# Nanobody replacements against a Pseudomonas DUF7693 protein

The target was a DUF7693 domain-containing protein from Pseudomonas.

Target sequence: MKTLTTREVYQQLRDAAMGTRPLRRVGQTSQNGLQNVDIDGWLLTLEVIENSPNRCLHCLCPDGREGSFESWLRTDPVSLLSGWEDAQIERLLGEAAESDTELQGAGRL

Starting nanobody, numbered sequentially along the chain: QLQLVESGGGLVQAGGSMRLSCAASRNTYDYFMGWHRQAPGKQRELVAKILLKNSLYADSVKGRFTISRDNTKNTVYLQMNSLKVEDTAVYYCAAGDALNNPAYWGQGTQVTVSS

In silico complex, binder last:
Amino acid sequence: MKTLTTREVYQQLRDAAMGTRPLRRVGQTSQNGLQNVDIDGWLLTLEVIENSPNRCLHCLCPDGREGSFESWLRTDPVSLLSGWEDAQIERLLGEAAESDTELQGAGRL
Amino acid sequence: QLQLVESGGGLVQAGGSMRLSCAASRNTYDYFMGWHRQAPGKQRELVAKILLKNSLYADSVKGRFTISRDNTKNTVYLQMNSLKVEDTAVYYCAAGDALNNPAYWGQGTQVTVSS
Repeated sequence: MKTLTTREVYQQLRDAAMGTRPLRRVGQTSQNGLQNVDIDGWLLTLEVIENSPNRCLHCLCPDGREGSFESWLRTDPVSLLSGWEDAQIERLLGEAAESDTELQGAGRL
Repeated sequence: QLQLVESGGGLVQAGGSMRLSCAASRNTYDYFMGWHRQAPGKQRELVAKILLKNSLYADSVKGRFTISRDNTKNTVYLQMNSLKVEDTAVYYCAAGDALNNPAYWGQGTQVTVSS
């Protein structure tokens, strides 16, 4: 089984930051600050603090490969973002539409 | 609370097929849903998981098992083909985030594969 590399997943984030791949939130941010996002079919689990990405904890790509914070040995995809890329992801997370039409408990944690 | 109820388990001959179902008490479209199993004397292990259109399988079941979901029925399925005696286990439906630490578990359903 081939594990996703940090750079493969970073490339999805970079392309989203550049506007060449769409980014959407999947569901609500969890109580632990985890937010699933869909970047053109790549499903990333991001740790977020007020829409700012802190770490990428997991990714499951369309071909069924995955990577995790443990498999990336503490060099996760978010850690590779430039300051500008980080700011773009933060903006997109604040603008991203819920893929479902219903939100329950729209509070911040 | 999210409740998960498995069904479809039982006794099957090696080489046979069986489909497990997991009914959720509410919509779970934004959760990873999956199946784990625990054989006697072994640790519980992931069999398959799914979110949206993406799925992942344990190497031991690739090509034989298929996970799918029907969000209109809040149900996740595990189609198990070409069953082996080694597939004998209690199968658990699970829901949660991607970190291999599901927040919700069903009670389990026994699958026994006889030679």

Every structure and binding outcome described here was computed, and none was measured.

## CDR2 and the base of CDR3

With L52W+N54M+Y57F, the binder was predicted to hold the target far less firmly than the starting design, which remained the running best. Binder Leu52 had rested against target Val26 and Leu43, and binder Asn54 had hydrogen-bonded to the target backbone at Gly41, Leu60 and Cys61. The binder's Tyr57 had no stable contact. The mutant could not be placed reliably on the target, and no single replacement could be blamed.

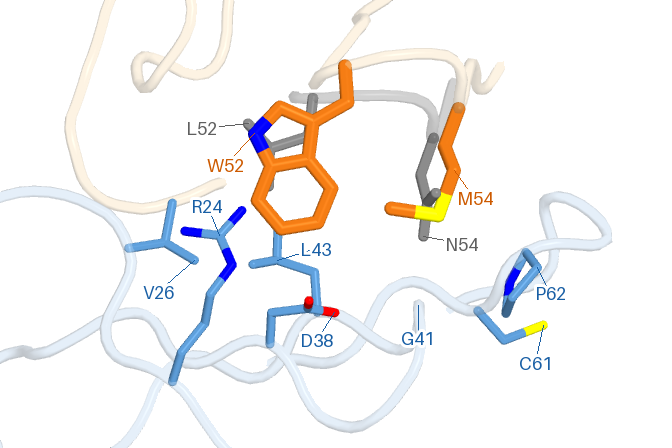
N54M and L52W near target Val26, Gly41, Leu43 and Cys61, with old side chains in gray, new ones in orange and target residues in blue. In every panel, a dashed line is a polar contact in that particular model; the text counts only contacts that most of the models share.

The binder was next changed by N54T, and predicted binding was severely impaired. Besides its hydrogen bonds, binder Asn54 had lain against target Leu43 and Leu60. Threonine gave no dependable binding position, perhaps because its short, branched side chain could not reach the backbone groups that the amide had bridged.

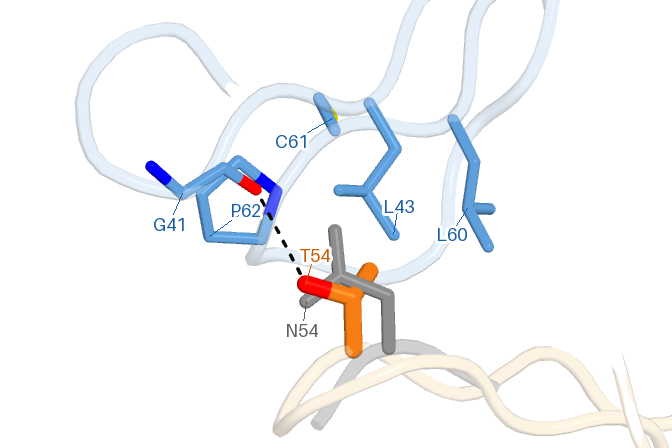
N54T beside target Gly41, Leu43, Leu60 and Cys61.

The outcome of G96L was a large predicted loss of binding. Gly96, in the binder's CDR3, had no stable target contact, and the mutant's placement was uncertain, so the contacts did not explain the loss. Glycine allows backbone angles that leucine disfavors, and the loop may have changed shape in this sequence context.

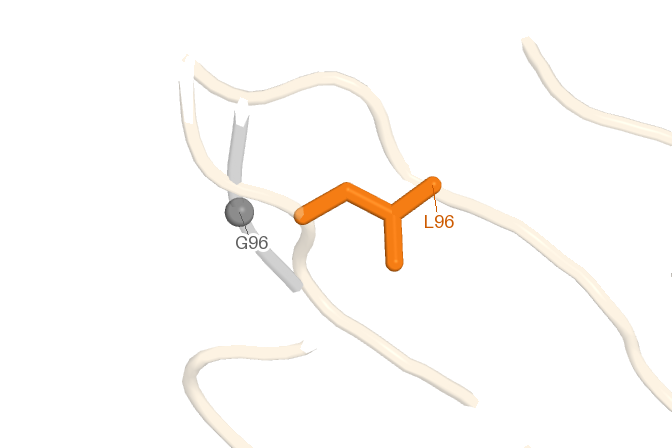
G96L, with no target residue close enough to be drawn.

The L52K mutant was classed as strongly reducing predicted affinity. Binder Leu52 had covered target Val26 and Leu43, whereas lysine yielded no convincing complex. Putting a charge against these two aliphatic side chains probably carried a cost in lost hydration.

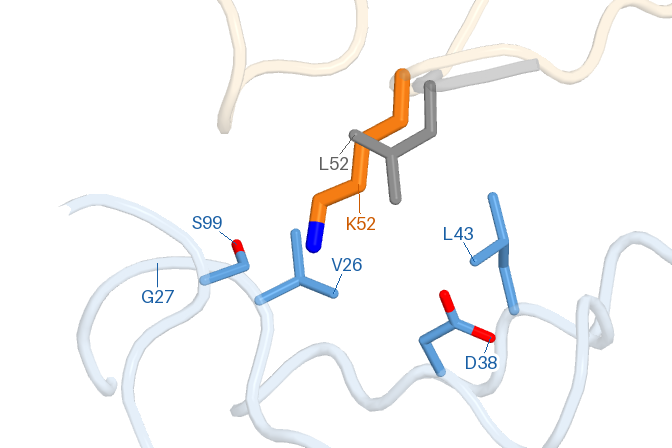
L52K laid onto the earlier design's pose, near target Val26, Asp38 and Leu43.

## CDR1 and CDR2 along the target's strands and loops

Predicted binding after D30I was much weaker. Asp30 in the binder's CDR1 had sat against target loop residues Val26 and Gly27, and the mutant had no well-defined position. Isoleucine might seem a natural partner for valine, but a polar side chain may have better suited the solvent exposure or shape of this loop.

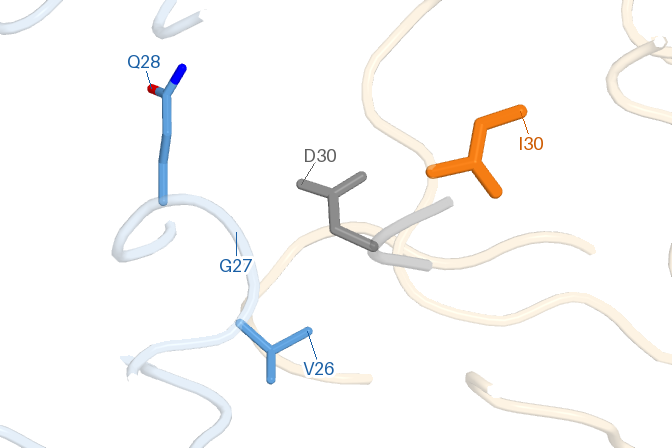
D30I laid onto the earlier design's pose, near target Val26, Gly27 and Gln28.

With K49Y, the modelled binder held the target far less firmly. Binder Lys49 had formed a salt bridge with target Glu66, which a neutral tyrosine could not reproduce. Since the mutant was not placed reliably, either the missing charge or the bulk of the ring could have been responsible.

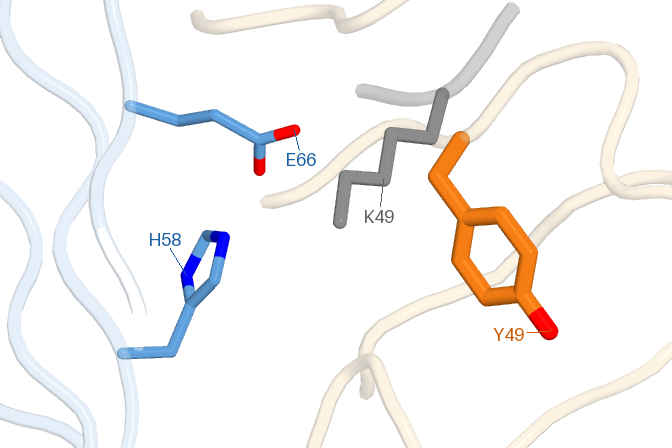
K49Y beside target His58 and Glu66.

The binder was changed by N54S, and a severe impairment of computed binding followed. No trustworthy arrangement replaced the hydrogen bonds from binder Asn54 to target Gly41, Leu60 and Cys61. As with threonine, a hydroxyl seemed a poor substitute for a longer amide with separate donor and acceptor groups.

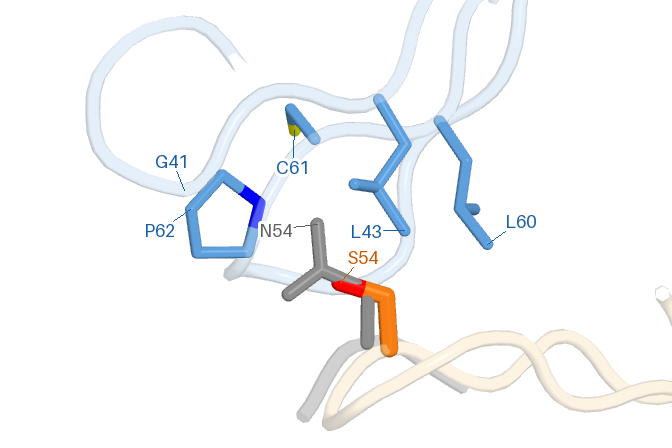
N54S near target Gly41, Leu60 and Cys61.

The outcome of L51P was a large loss of predicted binding. Binder Leu51 had made a hydrophobic contact with target Leu43, and the mutant found no clear seat on the target. Proline has less reach, restricts the backbone and lacks an amide hydrogen, so it may also have distorted CDR2.

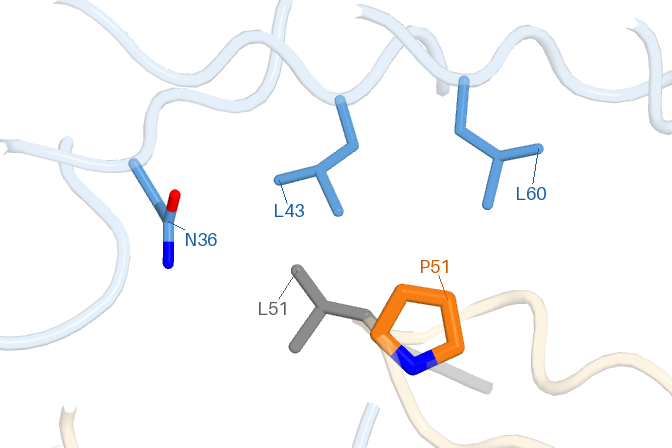
L51P near target Asn36, Leu43 and Leu60.

The D30N+F32M+N54D mutant was predicted to be strongly affinity-reducing. Binder Asp30 had touched target Val26 and Gly27, and binder Phe32 had lain against target His58 and Leu60. The new contacts could not be established. Charged aspartate cannot donate hydrogen bonds as the binder's Asn54 could, a plausible cause that this combination did not isolate.

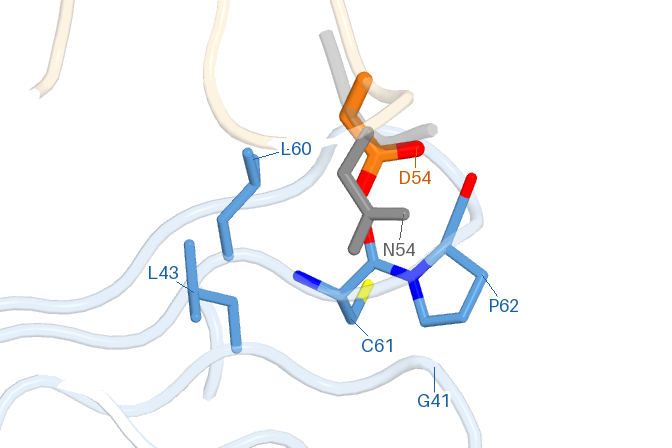
N54D beside target Gly41, Leu43, Leu60 and Cys61.

Binding after F32I was computed to be much weaker. The ring of binder Phe32 had offered a broad, flat face to target His58 and Leu60, while isoleucine left the complex poorly defined. Hydrophobicity alone was apparently insufficient, and ring shape or reach probably mattered.

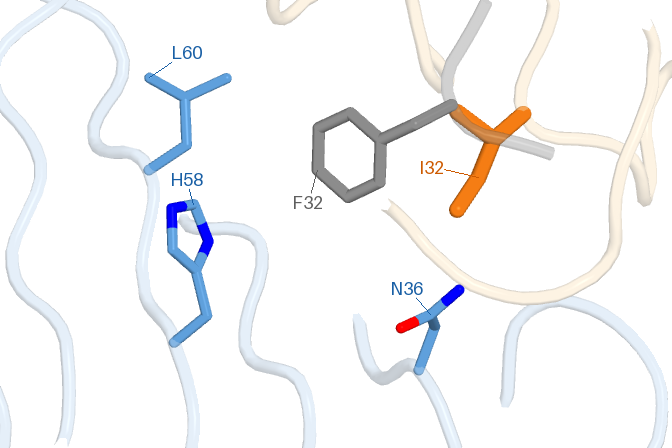
F32I near target Asn36, His58 and Leu60.

With S55L, the binder was expected to hold the target far less firmly. Binder Ser55 had only grazed target Leu60 and Gly64, yet the mutant had no reliable binding position. Such light contacts explained little, although a larger side chain might have disturbed the loop carrying the binder's neighboring Asn54.

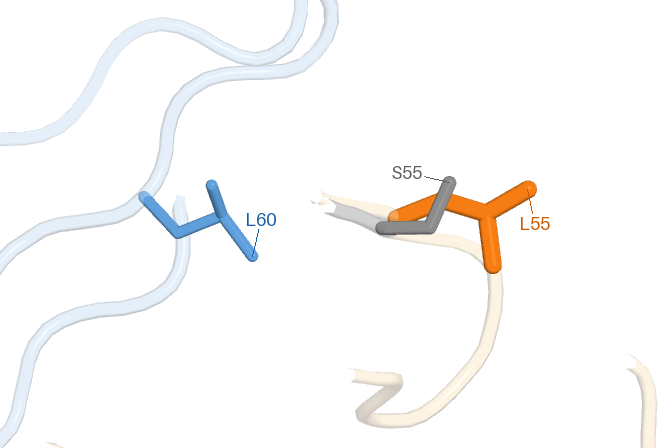
S55L beside target Leu60.

## Around target His58 and Leu60

The binder was changed by A98N, and predicted binding was impaired. Ala98 in the binder's CDR3 had brushed target Thr45 and His58, whereas asparagine made no lasting contact. The larger, polar side chain may have kept this part of the loop from approaching the target's strands.

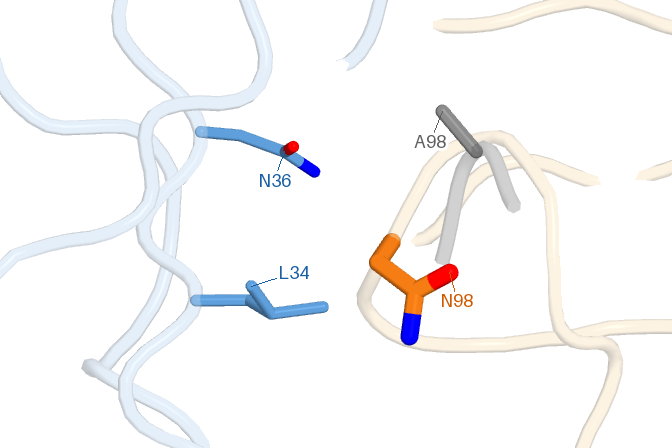
A98N with the old binder laid onto the new pose, near target Leu34 and Asn36.

The outcome of N54F was a large loss of modelled binding. Phenylalanine could in principle have suited target Leu43 and Leu60, but its ring could not make the hydrogen bonds of binder Asn54, and no credible complex emerged. The site seemed to need a precise polar fit despite its hydrophobic surroundings.

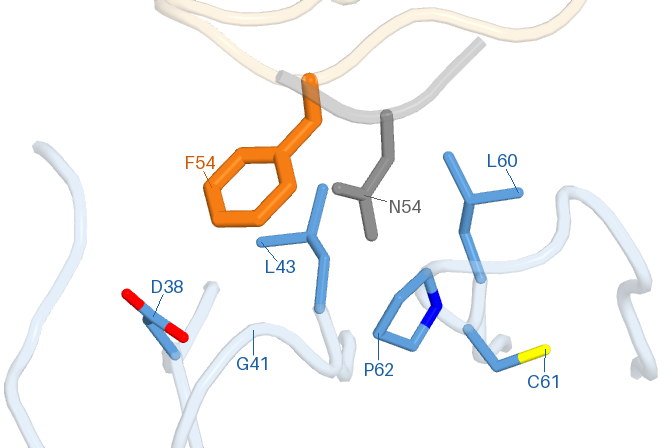
N54F among target Asp38, Gly41, Leu43, Leu60 and Cys61.

The Y31E mutant was classed as enhancing predicted affinity and replaced the starting design as the running best. Neither tyrosine nor glutamate at binder position 31 touched the target consistently, so direct contacts did not explain the gain. An effect on CDR1 shape or surface charge was possible.

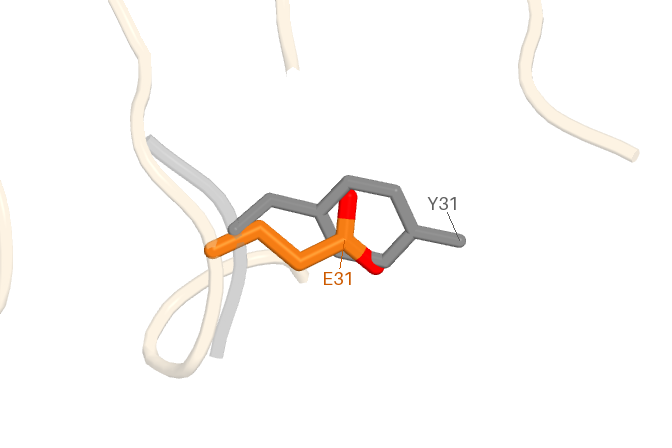
Y31E, with no target residue near enough to be shown.

Predicted binding after F32Y was stronger, and the replacement joined Y31E in the running best. Binder Tyr32 kept the contact with target Leu60 but not that with His58. Elsewhere, binder Leu99 gained target Leu34, and binder Leu52 exchanged target Leu43 for Asp38. Binder Lys49 lost both a hydrogen bond to target His58 and its salt bridge with target Glu66. Keeping the ring while adding a hydroxyl seemed to shift the interface favorably despite those losses.

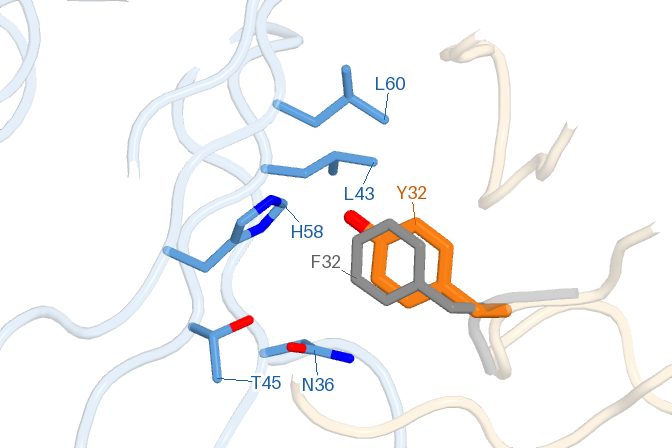
F32Y near target Asn36, Leu43, Thr45, His58 and Leu60.

## Contacts across the three CDRs

With Y32L+L51M+N54M, the binder was predicted to hold the target far less firmly than the running best. Binder Tyr32 had leaned on target Leu60, and binder Leu51 on target Val26 and Leu43. The mutant, whose position was unresolved, lacked both the aromatic ring and the Asn54 amide of its parent. Either loss could have mattered, as could the more flexible methionine at binder position 51.

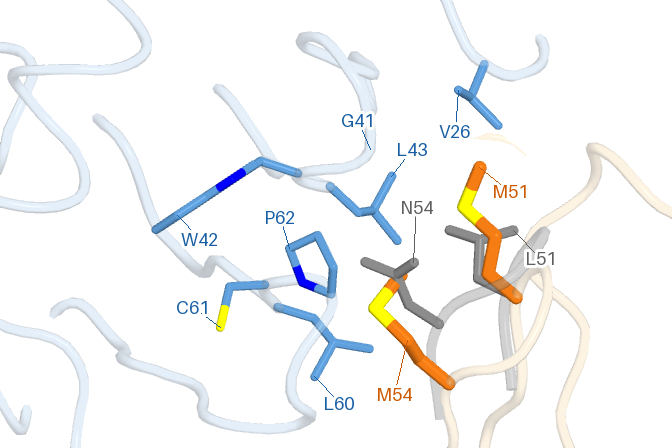
N54M and L51M near target Val26, Gly41, Leu43 and Leu60.

The binder was changed by D30E+L52N+L99I, and computed binding was severely impaired. Binder Asp30 had met target Val26 and Gly27, binder Leu52 target Val26 and Asp38, and binder Leu99 target Leu34 and Leu57. The mutant gave no dependable complex. Making one leucine polar and rebranching the other may have weakened two hydrophobic patches, but the three effects were not separated.

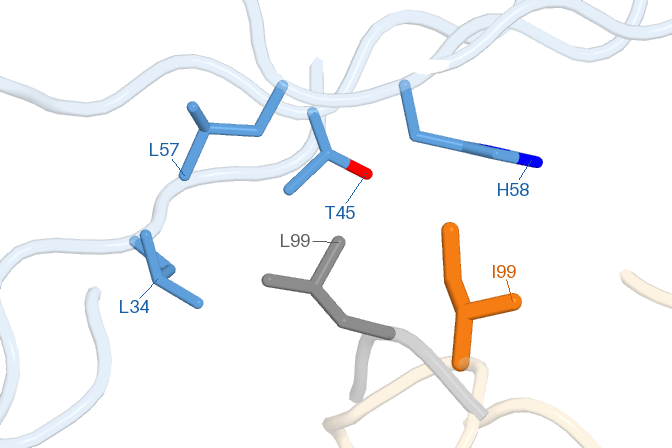
L99I laid onto the earlier design's pose, near target Leu34, Thr45, Leu57 and His58.

The outcome of G96L+A98G+N100G was a predicted gain in binding, and all three replacements entered the running best. Where binder Ala98 had made no lasting contact, the Gly98 backbone hydrogen-bonded to target Thr45 and His58. Binder Lys49 regained its salt bridge with target Glu66, and binder Leu52 again reached target Leu43. Binder positions 96 and 100 had no stable contacts before or after.

The new glycines may have let CDR3 settle closer to the target, though no replacement could be credited individually. G96L alone had greatly weakened predicted binding in the starting design, so its effect seemed to depend on, or be outweighed by, the other changes.

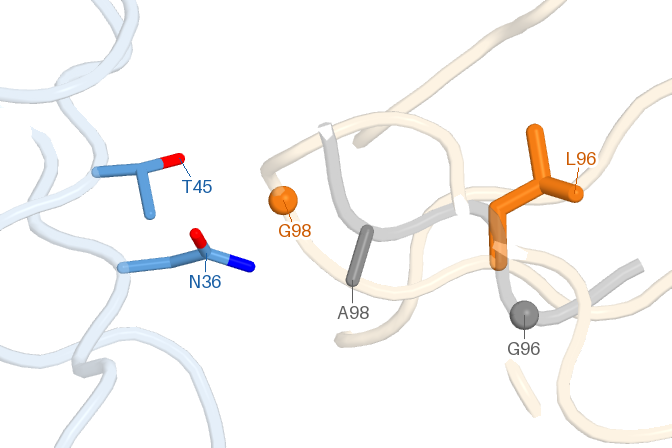
A98G and G96L with target Asn36 and Thr45.

The N54R mutant was classed as strongly reducing predicted affinity and was not kept. Binder Asn54 had still bridged the target backbone at Gly41, Leu60 and Cys61, while arginine left the binder without a clear position. Arginine can donate hydrogen bonds, but its length and charge were probably unsuited to this site.

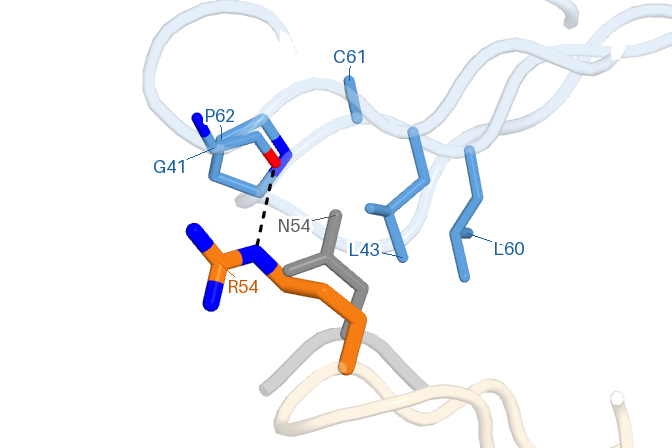
N54R beside target Gly41, Leu43, Leu60 and Cys61.

## The whole interface

The best design overall carried Y31E+F32Y+G96L+A98G+N100G. It was predicted to bind far better than the starting nanobody, and its interface was modelled with confidence.

Final sequence: QLQLVESGGGLVQAGGSMRLSCAASRNTYDEYMGWHRQAPGKQRELVAKILLKNSLYADSVKGRFTISRDNTKNTVYLQMNSLKVEDTAVYYCAALDGLGNPAYWGQGTQVTVSS

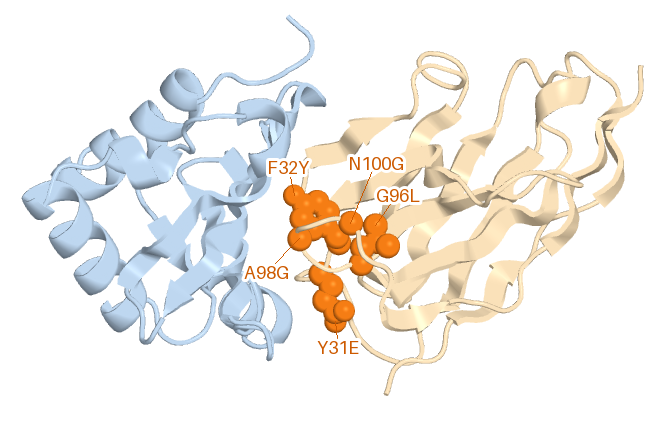
The final complex, with the target in pale blue, the binder in pale orange and side chains that differ from the start as orange spheres.

The predictions most consistently favored asparagine at binder position 54, where a compact amide bonded to the target backbone beside Leu43 and Leu60. They also favored an aromatic ring at binder position 32 against target Leu60, with tyrosine ahead of phenylalanine, and leucines at binder positions 51 and 52 over the target's Val26 and Leu43 patch. In CDR3, the favored combination let the binder's Gly98 backbone reach target Thr45 and His58, while binder Leu99 covered target Leu34 and Leu57.

Around these contacts, the best model retained binder Asp30 against target Val26 and Gly27, and binder Lys49 opposite target Glu66, although one improved mutant lacked that salt bridge. Binder Leu56 lay against target Leu60 and Glu66 but was never varied. Glutamate was preferred to tyrosine at binder position 31 without any stable contact.

Within the binder, the predictions argued against every tested substitute for Asn54, as well as proline at 51, lysine at 52, tyrosine at 49 and isoleucine at 30 or 32. They also disfavored the larger side chains tried at 55 and 98, even though the original residues there had only skimmed the target.